Mutating a nanobody against a PhnB protein

The surface this nanobody covered on its target, a PhnB protein from Bacteroidota, centred on a short, alanine-rich helix and ran into the loop and strand that follow it. All structures and binding effects here came from computed models of the complex, and none was measured.

Target sequence: METVTPTFAPQLYIPNGVKDVDFYVNGLGAVELRRFSNDDGTIHVSELSIHGAVFHLHEETRNPASFSPLRHQGSTVTIGLFVDNVDACMARAVAAGAKITSPVQDYDYGYRQGDVTDPFGHIWMFESRI

Starting nanobody: QVQLVETGGGLVQAGGSLRLSCVASGGLSDFQFLGWFRQAPGKERDFVAGIITEVDSAYYQDSVKGRFTISRDNAKNTVYLQMNSLKPEDTAVYYCKAVEKNWEEGVPAKSVWGRGTLVTVSS

Here is the predicted structure of the unmutated complex.
């Protein structure tokens, strides 16, 4: 008897020509699980994990729906990352090259949240329940 | 090009205080982040405290909040870490880090580390 529990693994598009995942390792505490590289050593796809939460980085393709936010005027997705210390996570992300898009605040719906934009234009919200 | 030099480490008894200084060879205004990390023996380098210059706000790891204070003096190109109520678990090499303001989208910001200064907190 086998069952499959659905899980999420978002695929984030990044520009062509990227060679490292250092922001995600140093800024978000990710571990790279595996990588498929192009012949020139640039990343075709990378699989990363933040304490078991898996996501992928995939280079842009000719498909118009497969674009990084840098090629367009933003992203339709904010990735929520629930953490114990929002402030420290914000500082680590900025120290690794992200920019603040929303400073850390306590919100009346019961969360402490702050947003950064990563070097490839993806938006990360660090959050914790108050 | 820009260099960071930490000073102020040393041996101190638990409950004592130290002040670390980090002097930049260039001006501090060119950085988006100024802060301190530490590395205990056998551990990875871990965030301690940082200033995000755009919002002029200081941020702290939980284990040091209320005991450590980060500050800067732009005229002296210096970042400080005041460490009070020191505990043996604060023993580590402390590194200053600065991250340049990066104006090219899609290119990771350049950063620089200091050489580190050893803080040893005895029981």
């Amino acid at each position: 008897m086998e069952t499959v529990t659905p899980t999420f693994a978002p695929q984030l598009y990044i520009p062509n020509g990227v060679k490292d995942v250092d922001f995600y390792v140093n800024g978000l505490g990710a571990v790279e699980l595996r990588r498929f590289s192009n012949d020139d050593g640039t990343i075709h796809v990378s699989e990363l994990s933040i304490h078991g939460a898996v996501f992928h980085l995939h280079e842009e393709t000719r498909n118009p729906a497969s674009f990084s936010p840098l090629r367009h005027q933003g992203s339709t997705v904010t990735i929520g990352l629930f953490v114990d210390n929002v402030d420290a996570c914000m500082a680590r992300a900025v120290a690794a090259g992200a920019k603040i898009t929303s400073p850390v605040q306590d919100y009346d719906y019961g969360y402490r949240q702050g947003d950064v934009t990563d070097p490839f234009g993806h938006i990360w919200m660090f959050e914790s329940r108050i | 090009q820009v260099q960071l030099v930490e000073t102020g480490g040393g041996l101190v008894q638990a409950g004592g205080s130290l002040r670390l200084s980090c002097v930049a060879s260039g001006g501090l205004s060119d950085f988006q982040f100024l802060g301190w990390f530490r590395q205990a023996p056998g551990k990875e380098r871990d965030f301690v405290a940082g200033i995000i210059t755009e919002v002029d706000s200081a941020y702290y790891q939980d284990s040091v909040k209320g005991r450590f204070t980060i500050s800067r003096d732009n005229a002296k190109n210096t970042v400080y870490l005041q460490m009070n109520s020191l505990k043996p678990e604060d023993t580590a090499v402390y590194y200053c880090k600065a991250v340049e303001k990066n104006w090219e989208e899609g290119v990771p910001a350049k950063s620089v580390w200091g050489r580190g200064t050893l803080v040893t907190v005895s029981s």

Numbering is sequential along each chain, with no antibody scheme. Initially, binder F33, F37, F47, I52 and V99 covered the target helix face of A88, A91, V94 and A95. Around them, binder Q32 and K97 hydrogen-bonded to target backbone, while polar framework residues met target N85, D87 and R92. Each design added one mutation to the running best.

1. The mutation was V55→F, in CDR2, and the predicted verdict was destabilizing for binding. Valine had rested against target I100, and phenylalanine reached P103 as well. However, binder D46 lost its salt bridge to target R92, and binder N102 its backbone hydrogen bond to target K99. Accommodating the ring may have shifted the nanobody.

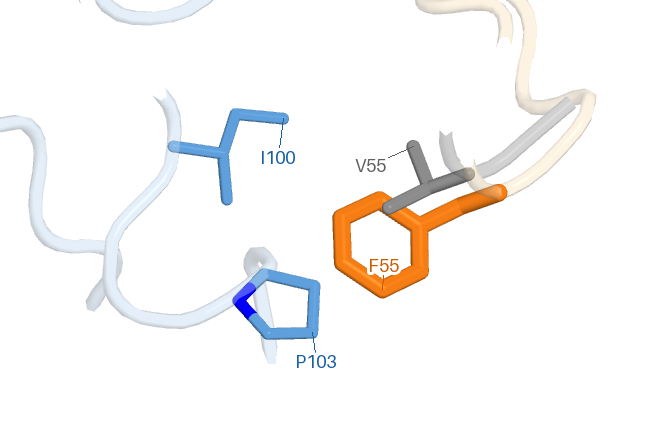
V55→F beside target I100 and P103, with the old side chain gray, the new one orange and target residues blue. These views use one predicted model apiece and draw its polar contacts as dashes; only those that persist from model to model count as bonds in the text.

2. Predicted binding after E54→F, also in CDR2, deteriorated sharply. Glutamate had only grazed target I100, yet the phenylalanine variant could not be placed reliably on the target. So faint a contact does not explain the loss, although this loop position may need a polar side chain.

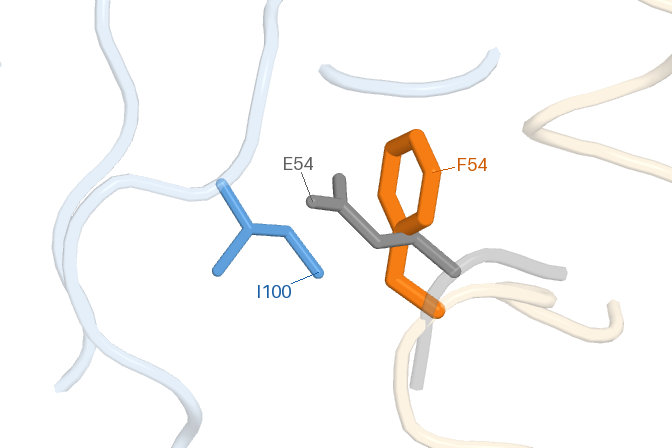
E54→F near target I100.

3. With Y59→T in CDR2, modelled binding weakened. Tyrosine had lain against target D87, A91 and V104, and threonine traded V104 for A88. Binder P108 gained target P119, but binder F47 left target A88, binder I52 left target V94, and the D46 salt bridge opened. Those losses along the helix perhaps outweighed the gains.

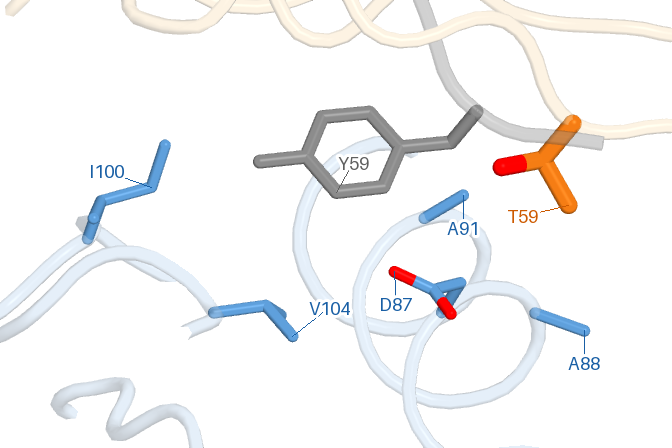
Y59→T among target D87, A88, A91, I100 and V104.

4. The V55→Y variant was predicted to bind much more weakly than the running best. Like phenylalanine, tyrosine added target P103 to the I100 contact while binder D46 lost its salt bridge. Aromatic bulk seemed unsuitable here, though the contacts do not explain tyrosine's larger penalty.

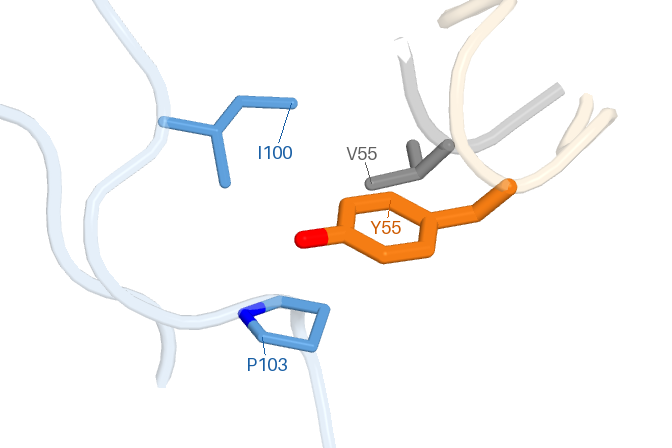
V55→Y beside target I100 and P103.

5. For Q32→R, in CDR1, the computed verdict was neutral for binding. Glutamine's hydrogen bonds to the backbone of target V94 and A98 gave way to arginine packing against V94 and K99, and binder N102 lost its bond to target K99. The exchange apparently balanced out, and the starting design stayed the running best.

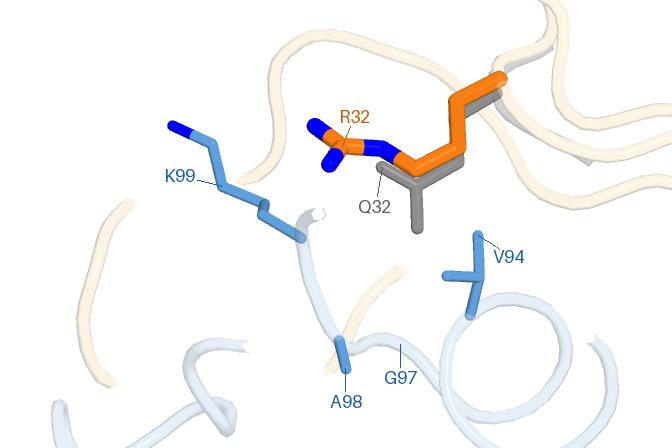
Q32→R with target V94, G97, A98 and K99.

6. Modelled binding after A109→L, in CDR3, deteriorated. Alanine had brushed target G97, and leucine made fuller contact with it. Meanwhile the binder's D46 salt bridge and N102 hydrogen bond disappeared, suggesting that the extra bulk disturbed the fit elsewhere.

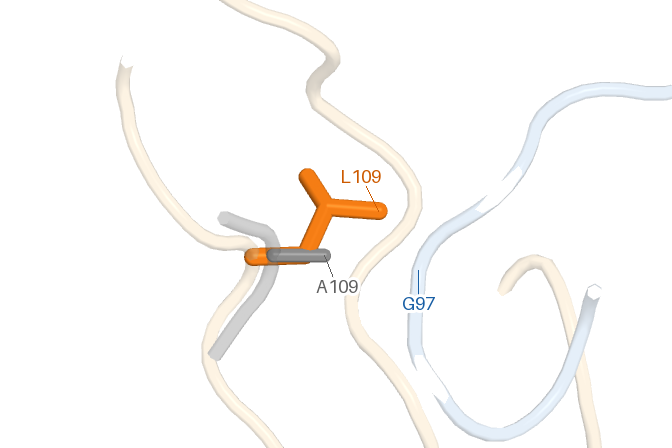
A109→L next to target G97.

7. With G106→E in CDR3, predicted binding weakened greatly. Glycine had lightly touched target L70 and P119, and glutamate left no dependable bound arrangement. A charge may be unwelcome beside those nonpolar residues, or the loop may need glycine's backbone freedom.

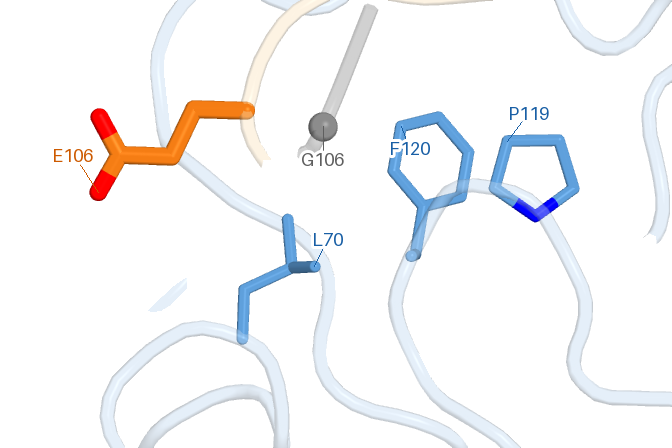
G106→E near target L70, P119 and F120.

8. The Y59→N variant was a stronger predicted binder and became the running best. Asparagine kept target D87 and A91 and released V104. Binder I52 moved from target V94 to A91, binder V55 left target I100, and the D46 salt bridge broke, so that bridge alone was unlikely to explain the earlier setbacks. A compact amide may suit this partly polar end of the helix. Given threonine's result, smallness was not enough.

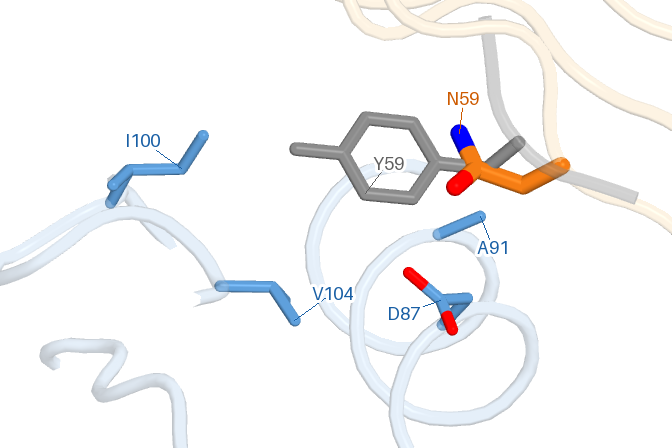
Y59→N among target D87, A91, I100 and V104.

9. Next came G106→D, on top of N59, and the predicted verdict was strongly destabilizing for binding. Aspartate retained only the faint contact with target L70, while binder Q32 lost its packing against target V94 and its bond to the A98 backbone. As with glutamate, either charge or reduced flexibility could have been responsible.

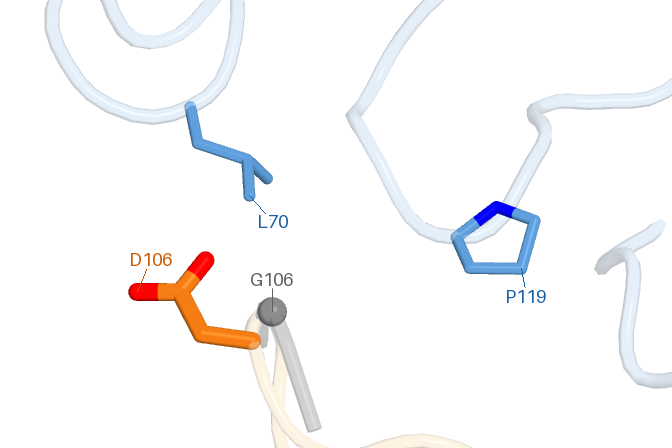
G106→D near target L70 and P119.

10. Computed binding after I52→W, in CDR2, fell steeply. Isoleucine had nestled against target M90, A91 and I100, between helix and strand. Tryptophan gave no convincing complex, probably because its double ring was too large for that space.

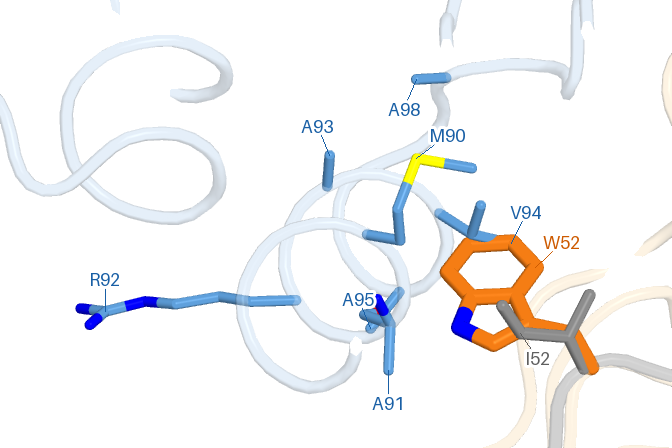
I52→W laid onto the earlier pose, with target residues including M90, A91 and V94.

11. With Q32→Y, predicted binding weakened severely. Glutamine had leaned on target V94 and hydrogen-bonded to the V94 and A98 backbone, whereas the tyrosine variant found no reliable placement. A rigid ring presumably could not follow the end of the helix as a flexible side chain could.

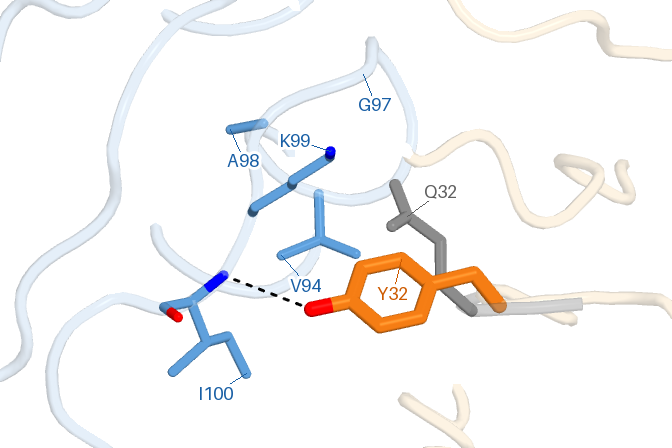
Q32→Y with target V94 and G97 through I100.

12. The F33→W variant, in CDR1, was expected to bind far more weakly than the running best. Phenylalanine had covered target A91, V94 and A95, at the centre of the site. With tryptophan the docking became uncertain, suggesting little room for a larger ring.

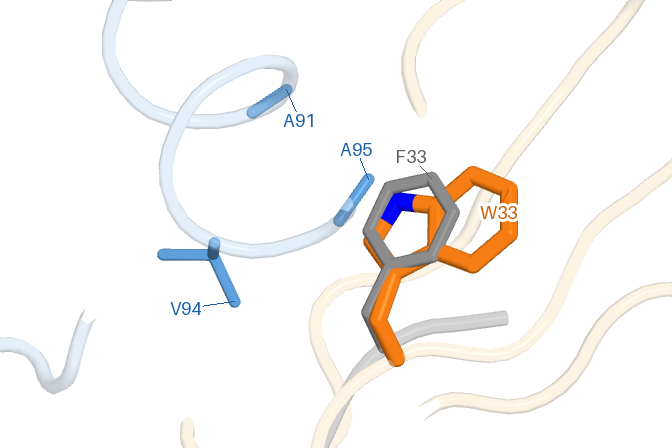
F33→W at target A91, V94 and A95.

13. Q32→R was tried again, now alongside N59, and the computed verdict was stabilizing for binding. It was carried forward. Arginine again swapped backbone hydrogen bonds for packing against target V94 and K99, despite the lysine's nearby positive charge. This time binder I52 regained target V94 and binder V55 regained target I100, which may be why a previously neutral mutation helped.

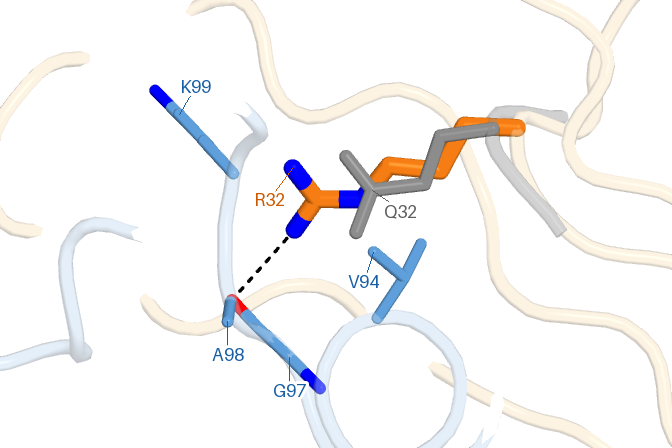
Q32→R beside target V94, G97, A98 and K99.

14. Predicted binding after N59→K deteriorated. Lysine preserved the packing against target D87 and A91 and added a salt bridge to D87, but it also came close to target R112. Repulsion there, plus the cost of taking a charge out of water, may have exceeded the benefit.

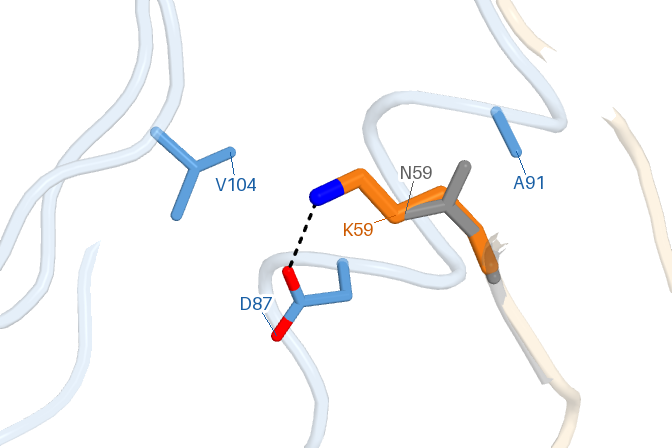
N59→K among target D87, A91 and V104.

15. With I52→Q, modelled binding weakened drastically. Isoleucine had been contacting target A91, V94 and I100, and glutamine produced no trustworthy complex. These nonpolar side chains offer an amide no hydrogen-bond partners, so together with the tryptophan result this suggested a need for both moderate size and hydrophobicity.

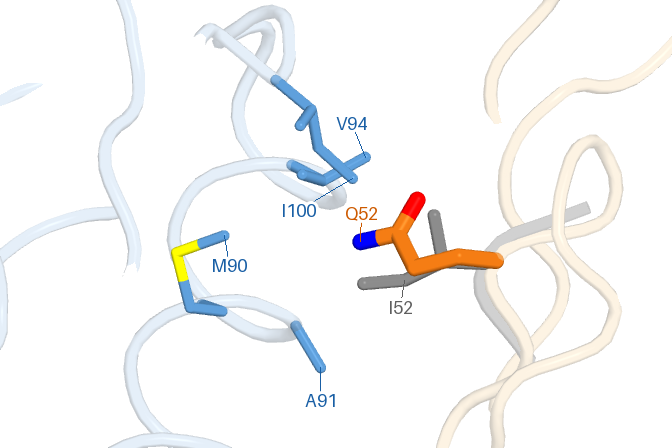
I52→Q laid onto the earlier pose, with target M90, A91, V94 and I100.

16. The D30→N variant, in CDR1, was about equal to the running best in predicted binding and was not kept. Neither residue made a consistent target contact, so removing the charge apparently mattered little.

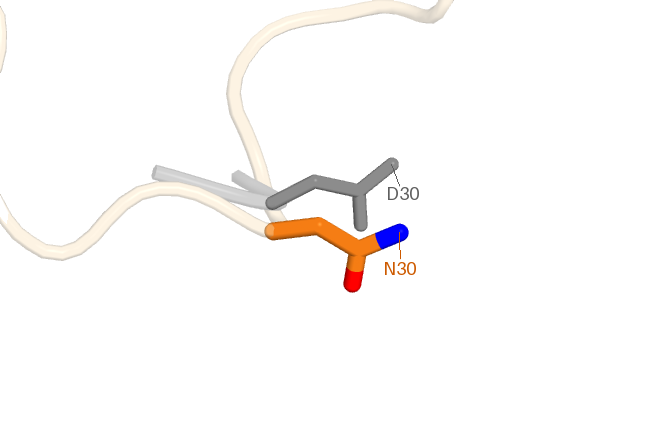
D30→N, with no target residue close enough to draw.

17. For F33→V, the predicted verdict was heavily destabilizing for binding. Phenylalanine had lain over target A91 and A95, and valine left the nanobody without a well-defined position. Alanines project very little, so valine was probably too short to cover them, just as tryptophan had seemed too large.

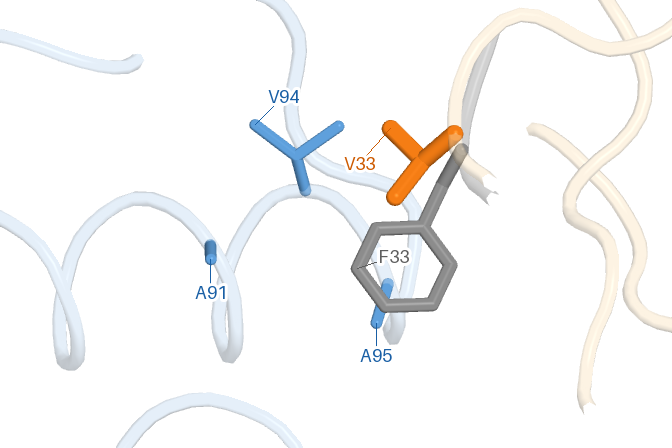
F33→V laid onto the earlier pose, with target A91, V94 and A95.

18. Computed binding after E100→D, in CDR3, improved, and the mutation was kept. Neither acid touched the target steadily. Elsewhere, binder W103 gained packing against target T117, and binder G106 formed a backbone-to-backbone hydrogen bond with target P119, while binder I52 and V55 released target V94 and I100, respectively. The shorter side chain may have acted indirectly by reshaping CDR3.

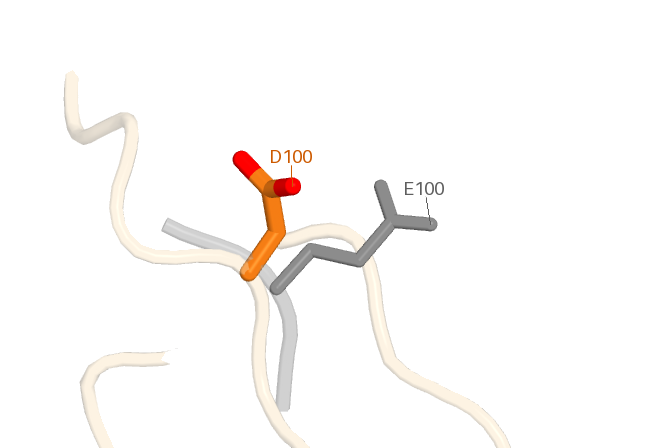
E100→D, with no target residue close enough to draw.

The best design overall combined Y59→N, Q32→R and E100→D. It was predicted to bind far better than the start, with a confidently modelled interface.

Final nanobody: QVQLVETGGGLVQAGGSLRLSCVASGGLSDFRFLGWFRQAPGKERDFVAGIITEVDSANYQDSVKGRFTISRDNAKNTVYLQMNSLKPEDTAVYYCKAVDKNWEEGVPAKSVWGRGTLVTVSS

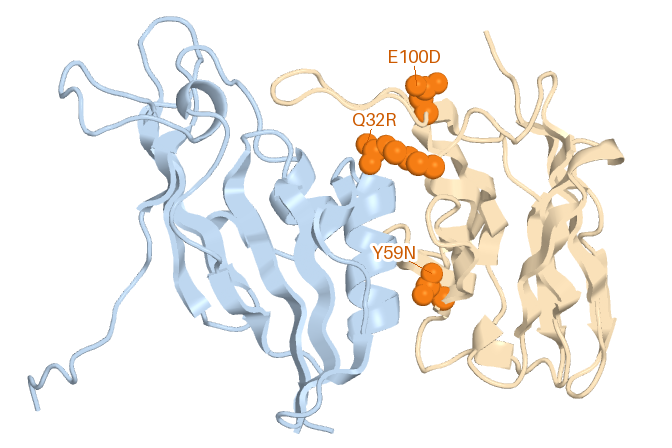
The final complex, with the target pale blue, the binder pale orange and side chains that differ from the start as orange spheres.

The predictions favored a closely sized hydrophobic cover for the target helix, with binder F33, F37, F47 and V99 over target A88, A91 and A95, and binder I52 against target M90, A91 and I100. Of these binder positions, only 33 and 52 were varied, and they preferred phenylalanine and isoleucine.

Around that core, the models favored a neutral amide at binder 59, near target D87, and arginine at binder 32 once N59 was present. That arginine ended up hydrogen-bonded to the backbone of target G97 and A98. Binder K97 and W103 also bonded to target backbone, and binder Y60 and D62 to target N85. CDR3 did best with aspartate at 100 and glycine at 106.

In the binder, the predictions argued against aromatics at 32, 54 and 55, tryptophan or valine at 33, tryptophan or glutamine at 52, threonine or lysine at 59, acids at 106 and leucine at 109. An extra local contact often came with weaker predicted binding, so each side chain is best judged by how the whole interface settles around it.